Substitutions in an antibody Fv modelled against shikimate kinase

The target is shikimate kinase from Campylobacterales: MVVYDNVVLIGFMGSGKTSVGKVLARHLCKTFVDVDTVIEKEQNCSVSEIFADKGEEYFRSLEQKCINELTQNKGQVIATGGGLPIYSEISKKSLIIYIDADFDVILGRLPAKERAKRPLLHDESRAKGLFKERIGRYEELANFRVDANQSIPTFIHVALDYVLDQRVL

The starting Fv, numbered sequentially along each chain: VH: EVKLVESGGGLVKPGGSLKLSCAASGFDLRGFIMSWVRQTADKRLEWVASIPTRRQIKYSGSVKGRFTISRDIARNILYLQMSSLRSEDTAMYYCARNAKVYPYLDYWGQGTLVTVSA VL: DVVVTQTPLSLPVSLGDQASISCRSSQSLVRSNGRTYLEWYLQKPGQSPKLLIYKVSNLASGVPDRFSGSGSGTDFTLKISRVEAEDLGVYYCFQSTQYPYTFGGGTKLEIK

Predicted starting complex, target first:
């Protein structure tokens, strides 16, 4: 029987992982953590600034270090950036949930201010290409896929039902 | 190794009820979407039901309201409760596992025969 | 409901021949995320169906490379480059892009 240390949310940027993760953590009585927020706090600058100043490879190294450190703990709901599952390994003790929203749904949910926080969304054509490239990897990694094209309250309850069927510390 | 073993098939009269079981081994049911598929004598296949979570159950239109898919996580058993059976429900019933988060079916049992006849 | 139609219903071949089976859906099977869930199964006599190809063109584990899948939208094809005796049986296409999931009517691959 498999016992998981943490719930880890994956999916394309802007799929709602942070918002969903906060609500899910509250219902599960678990600590919510957002990897990008942890990195930004430690670096004292935004993800966009890290990309501009030090480049993508450097940021991916920070992601790997961060997820390694976080998954040494238990009892968390961890929201990841869209690239983390592509470039970093996630502990096998993680219950991985893929928040699966269509590209157009993601764009419809993100105001321009939120898009500015995500440098890879600044070119919509390139972002759509990345979306298509990445969805296969998210599906490969995930223990469960949530249809996030539904309303947010609806698909959170689906995710909650699944997690409550599992053994998560 | 993954195994799925169906049981509980048999002969039943129209309007009757029958409960099928599928014993799973080699994996934990709680981690997977599970499905039932049936095959009639003319060799046609029909998807019957899937259980992604207990709240997100899906049924084909031909069985909705008459059949109930469920599972016992502790015993690692998938069920299909069939009621109001009709002659059209006569088929070999297969238990199947979805490939992780994908909707397609990667492992099938050997089936259990249900015959609905007067 | 999505209807999936297979042709031919029966495909007599000689061993070593090429074989081609068509699957056509009543609606596009491309989801808005660009994914298409169209599968092929083989049922050998006395056995349950087994997965051959998933997501249009990906070979399942252990399936020989003489099998290939292709297509998009509403039209899909399974090809066998050189038919062997172990390939005989009934082939089914299956769409799982949207509920209710539906199978094609089957194509029996048999010796001339």
């Amino acid at each position: 029987m498999v016992v998981y240390d943490n719930v880890v949310l994956i999916g394309f940027m802007g799929s709602g992982k942070t918002s969903v993760g906060k609500v899910l953590a509250r219902h599960l009585c678990k600590t919510f953590v957002d990897v990008d927020t942890v990195i930004e706090k430690e670096q004292n600058c935004s993800v966009s600034e890290i990309f501009a100043d030090k480049g993508e490879e450097y940021f991916r190294s920070l992601e790997q270090k961060c997820i390694n450190e976080l998954t040494q703990n238990k009892g968390q709901v961890i929201a990841t950036g869209g690239g983390l599952p592509i470039y970093s390994e996630i502990s096998k003790k993680s219950l991985i949930i893929y928040i699966d929203a269509d590209f157009d749904v993601i764009l419809g949910r993100l105001p321009a201010k939120e898009r500015a926080k995500r440098p890879l969304l600044h070119d919509e054509s390139r972002a759509k290409g990345l979306f298509k490239e990445r969805i296969g990897r998210y599906e490969e990694l995930a223990n469960f896929r949530v249809d996030a094209n539904q309303s947010i309250p609806t698909f959170i309850h689906v995710a909650l039902d699944y997690v409550l069927d599992q053994r998560v510390l | 190794e993954v195994k799925l073993v169906e049981s509980g098939g048999g002969l039943v009269k129209p309007g009757g009820s029958l409960k099928l079981s599928c014993a799973a081994s080699g994996f934990d049911l709680r981690g997977f979407i599970m499905s039932w598929v049936r095959q009639t004598a003319d060799k046609r296949l029909e998807w019957v039901a899937s259980i992604p979570t207990r709240r997100q159950i899906k049924y084909s239109g031909s069985v909705k309201g008459r059949f109930t898919i469920s599972r016992d996580i502790a015993r690692n058993i998938l069920y299909l409760q069939m009621s109001s059976l009709r002659s059209e429900d006569t088929a070999m019933y297969y238990c199947a596992r979805n490939a992780k988060v994908y909707p397609y079916l990667d492992y099938w049992g050997q089936g259990t025969l249900v015959t609905v006849s007067a | 409901d999505v209807v999936v139609t297979q042709t031919p219903l029966s495909l007599p071949v000689s061993l070593g021949d090429q074989a081609s089976i068509s699957c056509r859906s009543s609606q596009s099977l491309v989801r808005s995320n660009g994914r298409t869930y169209l599968e092929w199964y083989l049922q050998k006599p006395g056995q349950s169906p087994k997965l051959l190809i998933y997501k249009v063109s990906n070979l399942a584990s252990g399936v020989p490379d003489r099998f290939s899948g292709s297509g998009s939208g509403t039209d899909f094809t399974l090809k066998i480059s050189r038919v062997e005796a172990e390939d005989l049986g009934v082939y089914y296409c299956f769409q799982s892009t949207q509920y209710p999931y539906t199978f094609g009517g089957g194509t029996k691959l048999e010796i001339k």

All structures here are predicted, and every judgement of binding is computed from their interfaces rather than measured.

Trial 1. With heavy D28->E, Q56->H and N98->R, predicted affinity is much lower than that of the starting design, which remains the current lead. In CDR-H1, E28 rests against the target's M1 and pairs with its R167, where the shorter aspartate only grazed M1. In CDR-H2, H56 extends the glutamine's contact with target V158 to H157 and D161. Against these gains, heavy T53 leaves target F144 and heavy K100 loses its hydrogen bond to the A142 backbone. Position 98 has no lasting target contact in either form, so an indirect disturbance of CDR-H3 by the bulky arginine is possible but unproven.

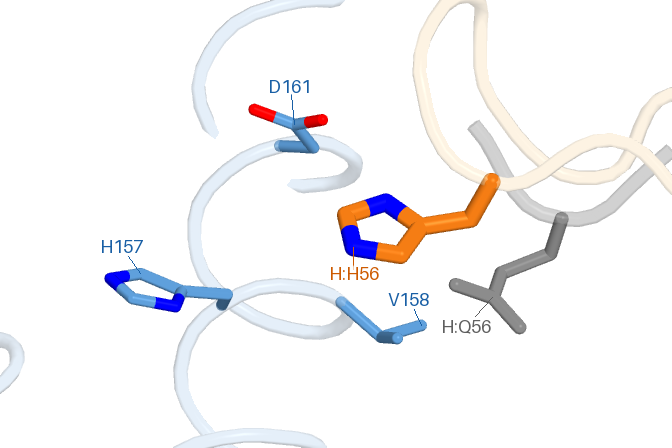
Heavy Q56->H beside target H157, V158 and D161, with the old side chain gray, the new one orange and target residues blue. Dashes in these pictures mark polar contacts in a single prediction; the text goes by what most predictions agree on, which may be fewer bonds.

Trial 2. Heavy G31->D together with light N33->D is expected to reduce affinity sharply, and the model cannot place the variant reliably. In the lead, heavy G31 lightly brushes target N143, Y162 and Q166, while light N33, in CDR-L1, lies against F131 and I135. An aspartate there would bring negative charge to hydrophobic side chains near the target's acidic D100, D102 and E139, a plausible cost that cannot be separated from the heavy-chain change.

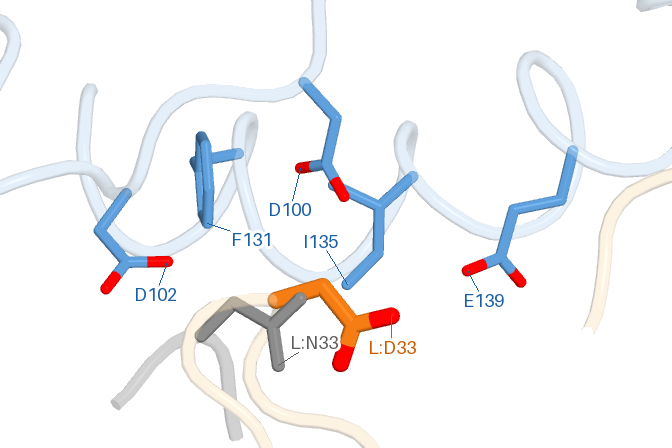
Light N33->D, overlaid on the earlier pose, with target D100, D102, F131, I135 and E139.

Trial 3. Combining heavy Q56->E with light R31->K gives a far poorer predicted binder, with no dependable binding geometry. The lead's heavy Q56 touches target V158, and a glutamate here might be repelled by nearby D161. Light R31 sits close to the target's like-charged R145, and lysine would leave that repulsion unresolved.

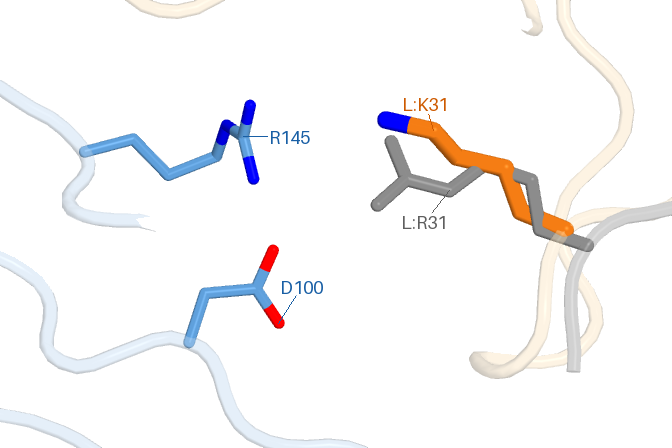
Light R31->K, overlaid on the earlier pose, with target D100 and R145.

Trial 4. The set of heavy R30->Y, G31->R and Y102->G is predicted to be very harmful, and the complex becomes uncertain. In the lead, R30 lies along target M1 and Q166, and Y102 in CDR-H3 covers E139. Glycine removes that aromatic cover and may loosen the loop, while CDR-H1 must accommodate a new ring and a much larger residue at 31. Any of these could be responsible.

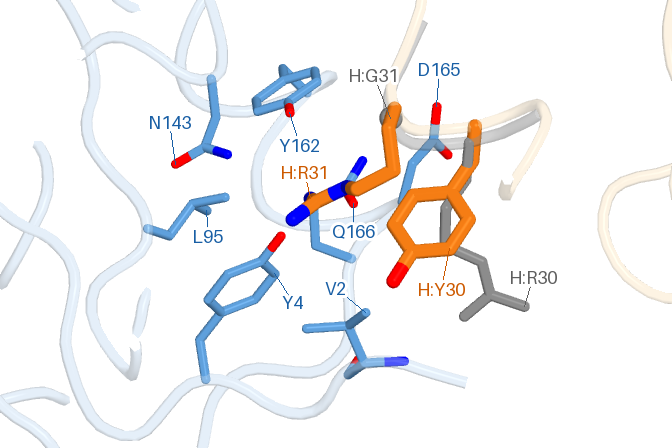
Heavy R30->Y and G31->R, overlaid on the earlier pose, near target V2, Y4, Y162, D165 and Q166.

Trial 5. Predicted affinity is again far lower with heavy R55->S, light N33->R and light R35->M, and no trustworthy arrangement emerges. The lead's heavy R55 forms a salt bridge with target D161, and its light R35 forms one with E139 while leaning on I135. Neither serine nor methionine can supply that charge. The arginine introduced at light 33, beside target F131, apparently does not compensate.

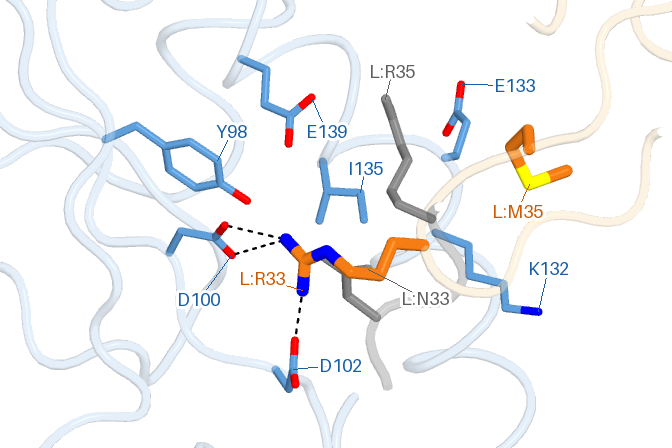
Light N33->R and R35->M among target D100, D102, K132, I135 and E139.

Trial 6. Heavy Q56->Y with light N33->S is expected to enhance affinity greatly, and the variant becomes the current lead. Tyrosine spreads across H157, V158 and D161 on a target helix, where glutamine reached only V158, and neighbouring heavy T53 and the R55 backbone gain hydrogen bonds to D161. The smaller light S33 keeps target F131 but releases I135, perhaps making room for light R35, which gains a salt bridge to D100. Histidine at heavy 56 reached the same residues in trial 1, so that coverage alone does not explain the gain, and neither substitution can take sole credit.

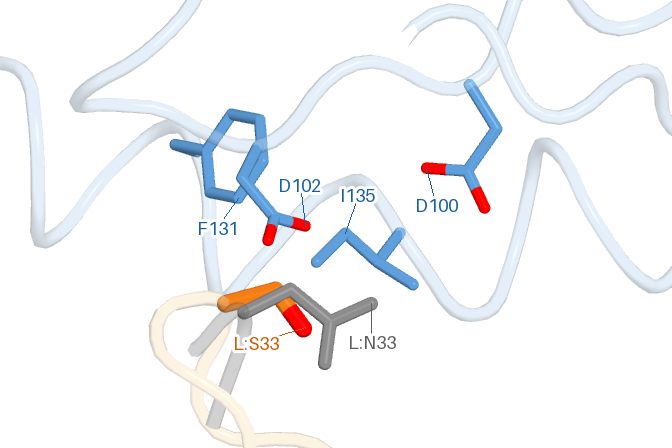
Light N33->S with target D100, D102, F131 and I135.

Trial 7. Adding heavy R30->N, G31->R and R54->T yields a better predicted binder, which takes over as the lead. N30 keeps the backbone hydrogen bond to target Q166 and adds bonds to that residue and to the D165 backbone. Where glycine hardly reached the target, R31 lies against V2, hydrogen-bonds to Y4 and makes a backbone bond to Y162. T54 exchanges the arginine's salt bridges with D161 and D165 for hydrogen bonds to the same residues, and heavy D28 settles against M1 and bonds to the V2 backbone. This network seems to outweigh the further loss of salt bridges from light R35 to D102 and light K55 to E139. Heavy G31->R also appeared in trial 4, so the outcome evidently depends on its companions.

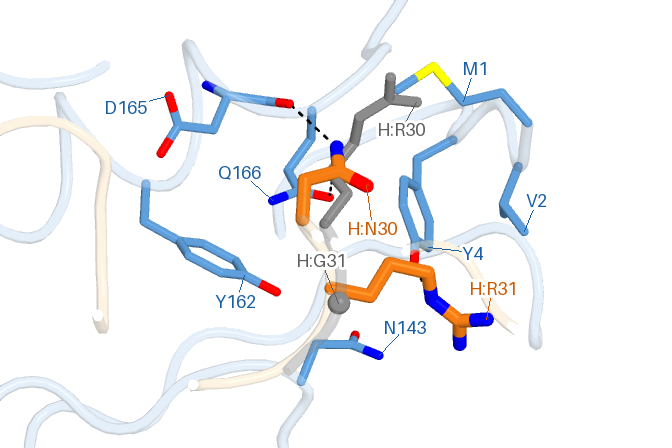
Heavy R30->N and G31->R with target M1, V2, Y4, Y162, D165 and Q166.

Trial 8. Heavy R31->N plus Y102->Q is predicted to be strongly harmful, leaving the Fv without a well-defined position. Asparagine is probably too short to reproduce the arginine's contacts with target V2 and Y4, and glutamine lacks the ring that lay over E139. As in trial 4, loss of Y102 accompanies a steep decline, though again not in isolation.

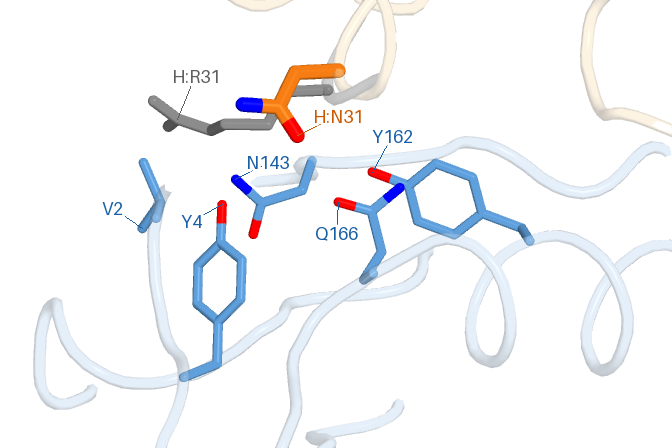
Heavy R31->N with target V2, Y4, N143, Y162 and Q166.

Trial 9. For heavy N30->A with light S32->L, predicted affinity is lower. Alanine retains only the backbone bond to target Q166, and heavy D28 slips away from M1. Leucine cannot make the serine's hydrogen bond to target D102 and merely skims it. Both sites lose polar contacts, so their shares of the decline are unknown.

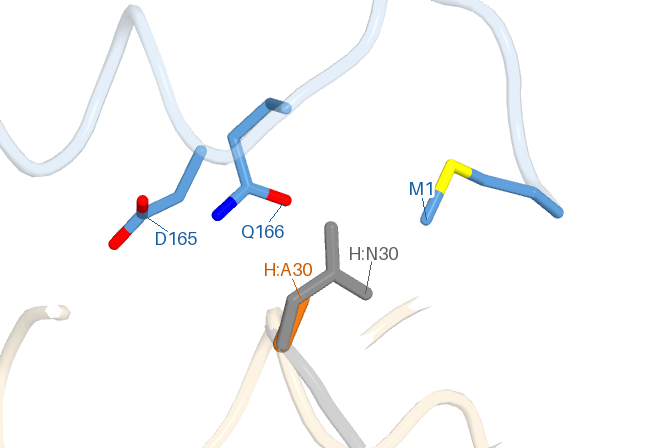
Heavy N30->A with target M1, D165 and Q166.

Trial 10. Light R35->Y and K55->F together are expected to reduce affinity severely, and the model finds no convincing placement. The lead's R35 bridges target D100 and E139 and rests on I135, while K55 in CDR-L2 only just reaches E139. Aromatic rings offer surface but no countercharge, so this result, like trial 5, suggests that the acidic patch favors a cation.

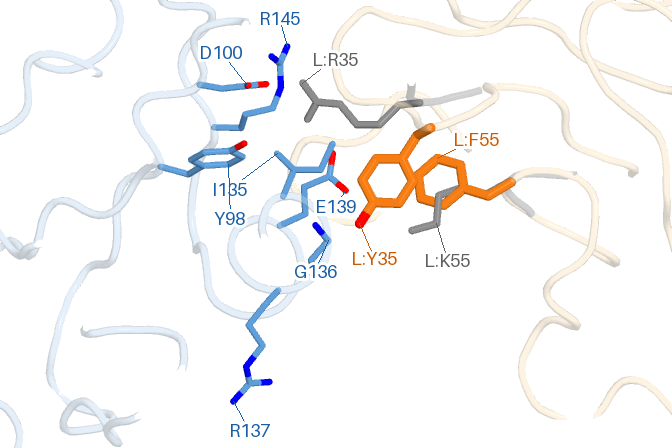
Light R35->Y and K55->F, overlaid on the earlier pose, near target D100, I135, E139 and R145.

Trial 11. The pair heavy N30->Q and P52->Y is predicted to be harmless but brings no gain, so the lead is retained. Like alanine, Q30 keeps only the backbone bond to target Q166, and Y52 engages F144 and Y162 no more closely than proline did. Heavy D28, R31 and Y56 also lose contact with M1, Y162 and H157, respectively. The contacts do not explain the unchanged outcome, but it suggests that the side-chain bonds of N30 are dispensable and need not have caused the decline in trial 9.

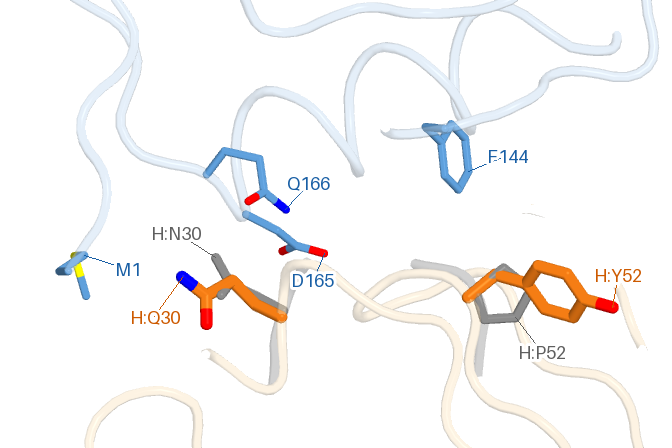
Heavy N30->Q and P52->Y with target M1, F144, D165 and Q166.

Trial 12. Heavy R31->K with T54->K makes a poorer predicted binder. K31 hydrogen-bonds to target Q166 but abandons V2, Y4 and Y162, and heavy D28 detaches from M1 and V2. K54 gives up the threonine's hydrogen bonds and scarcely meets D161. Gains elsewhere, including a salt bridge from light R31 to D102, do not make up the difference. Positive charge alone appears insufficient at these sites.

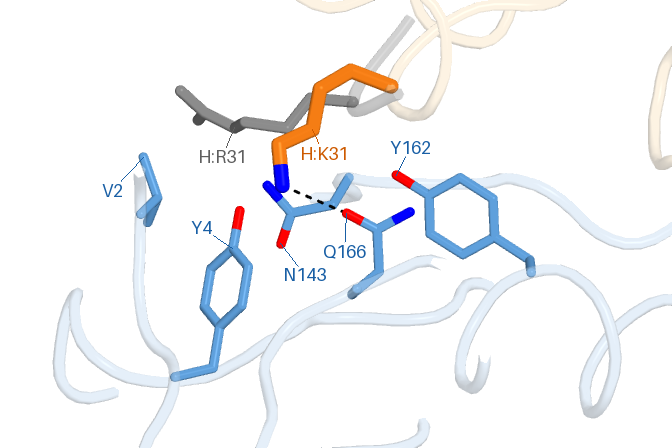
Heavy R31->K with target V2, Y4, N143, Y162 and Q166.

Trial 13. Heavy N30->V, Y56->F and Y102->E are jointly expected to reduce affinity. Valine trades the asparagine's side-chain bonds for nonpolar contact with target D165, and phenylalanine preserves the tyrosine's contacts with H157, V158 and D161. E102 replaces a ring lying over target E139 with a like charge, and light Y37 loses its hydrogen bond to E139. That repulsion is the likeliest cause, although it is not isolated.

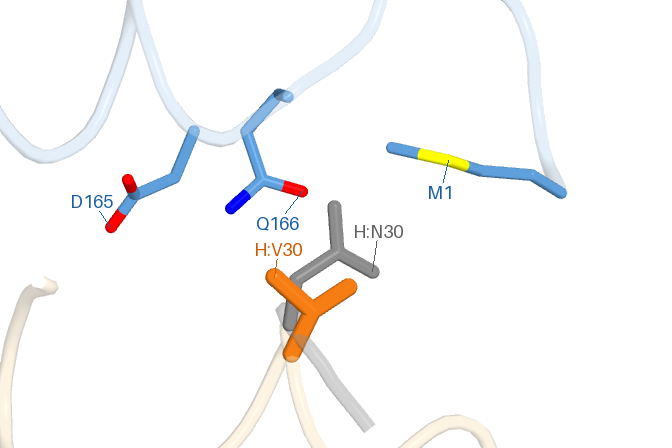
Heavy N30->V with target M1, D165 and Q166.

Trial 14. With heavy D28->E, P52->I and Y104->W, predicted affinity is higher, and this variant becomes the lead. The longer E28 lies against both target M1 and V2 and hydrogen-bonds to the backbone of each. I52 meets F144, which proline only skirted, as heavy T53 withdraws from it. Position 104 stays clear of the target, so any effect of tryptophan is presumably indirect. D28->E was also part of the decline in trial 1, which cautions against crediting it alone.

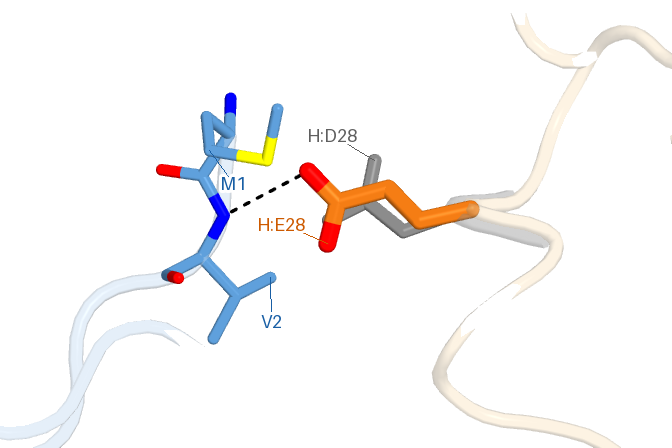
Heavy D28->E with target M1 and V2.

The design from trial 14 is the best overall, a far better predicted binder than the start, with a confidently modelled interface. It carries heavy D28->E, R30->N, G31->R, P52->I, R54->T, Q56->Y and Y104->W, and light N33->S.

Its sequence is: VH: EVKLVESGGGLVKPGGSLKLSCAASGFELNRFIMSWVRQTADKRLEWVASIITTRYIKYSGSVKGRFTISRDIARNILYLQMSSLRSEDTAMYYCARNAKVYPWLDYWGQGTLVTVSA VL: DVVVTQTPLSLPVSLGDQASISCRSSQSLVRSSGRTYLEWYLQKPGQSPKLLIYKVSNLASGVPDRFSGSGSGTDFTLKISRVEAEDLGVYYCFQSTQYPYTFGGGTKLEIK

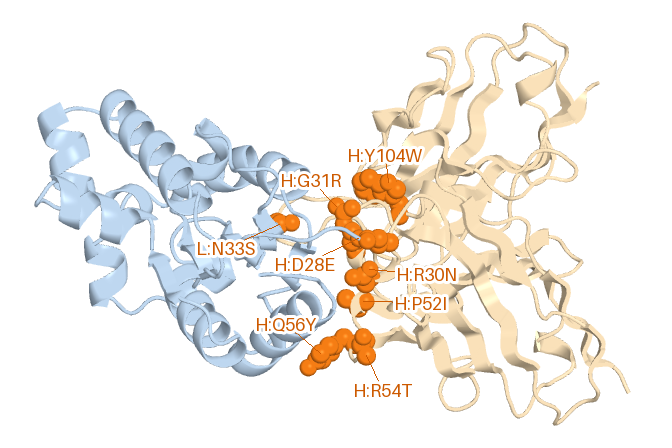
The whole final complex, with the target pale blue, the binder pale orange and side chains that differ from the start as orange spheres.

The predictions favor a binder that grips the target's N-terminus and the helix from H157 to D165 with its heavy chain. They favor long polar side chains at heavy 28 and 31, glutamate and arginine, reaching M1, V2 and Y4, while heavy 30 is more tolerant and keeps a backbone bond to Q166. Along the helix, they favor an aromatic ring at heavy 56, small hydrogen-bonding threonines at 53 and 54, and arginines at 55 and 71 facing D161 and D165. Hydrophobic heavy I52 and V101 cover F144, and heavy K100 bonds to the backbone of E140 and A142.

At the acidic patch of D100, D102 and E139, the predictions favor arginine at light 35, hydrogen-bonding residues at light 32 and 37, a small serine at light 33 beside F131, and tyrosine at heavy 102. They disfavor new negative charge near the target's carboxylates, removal of light R35 or heavy Y102, and lysine or asparagine in place of heavy R31. Because every trial combines substitutions, each single-position preference remains an inference.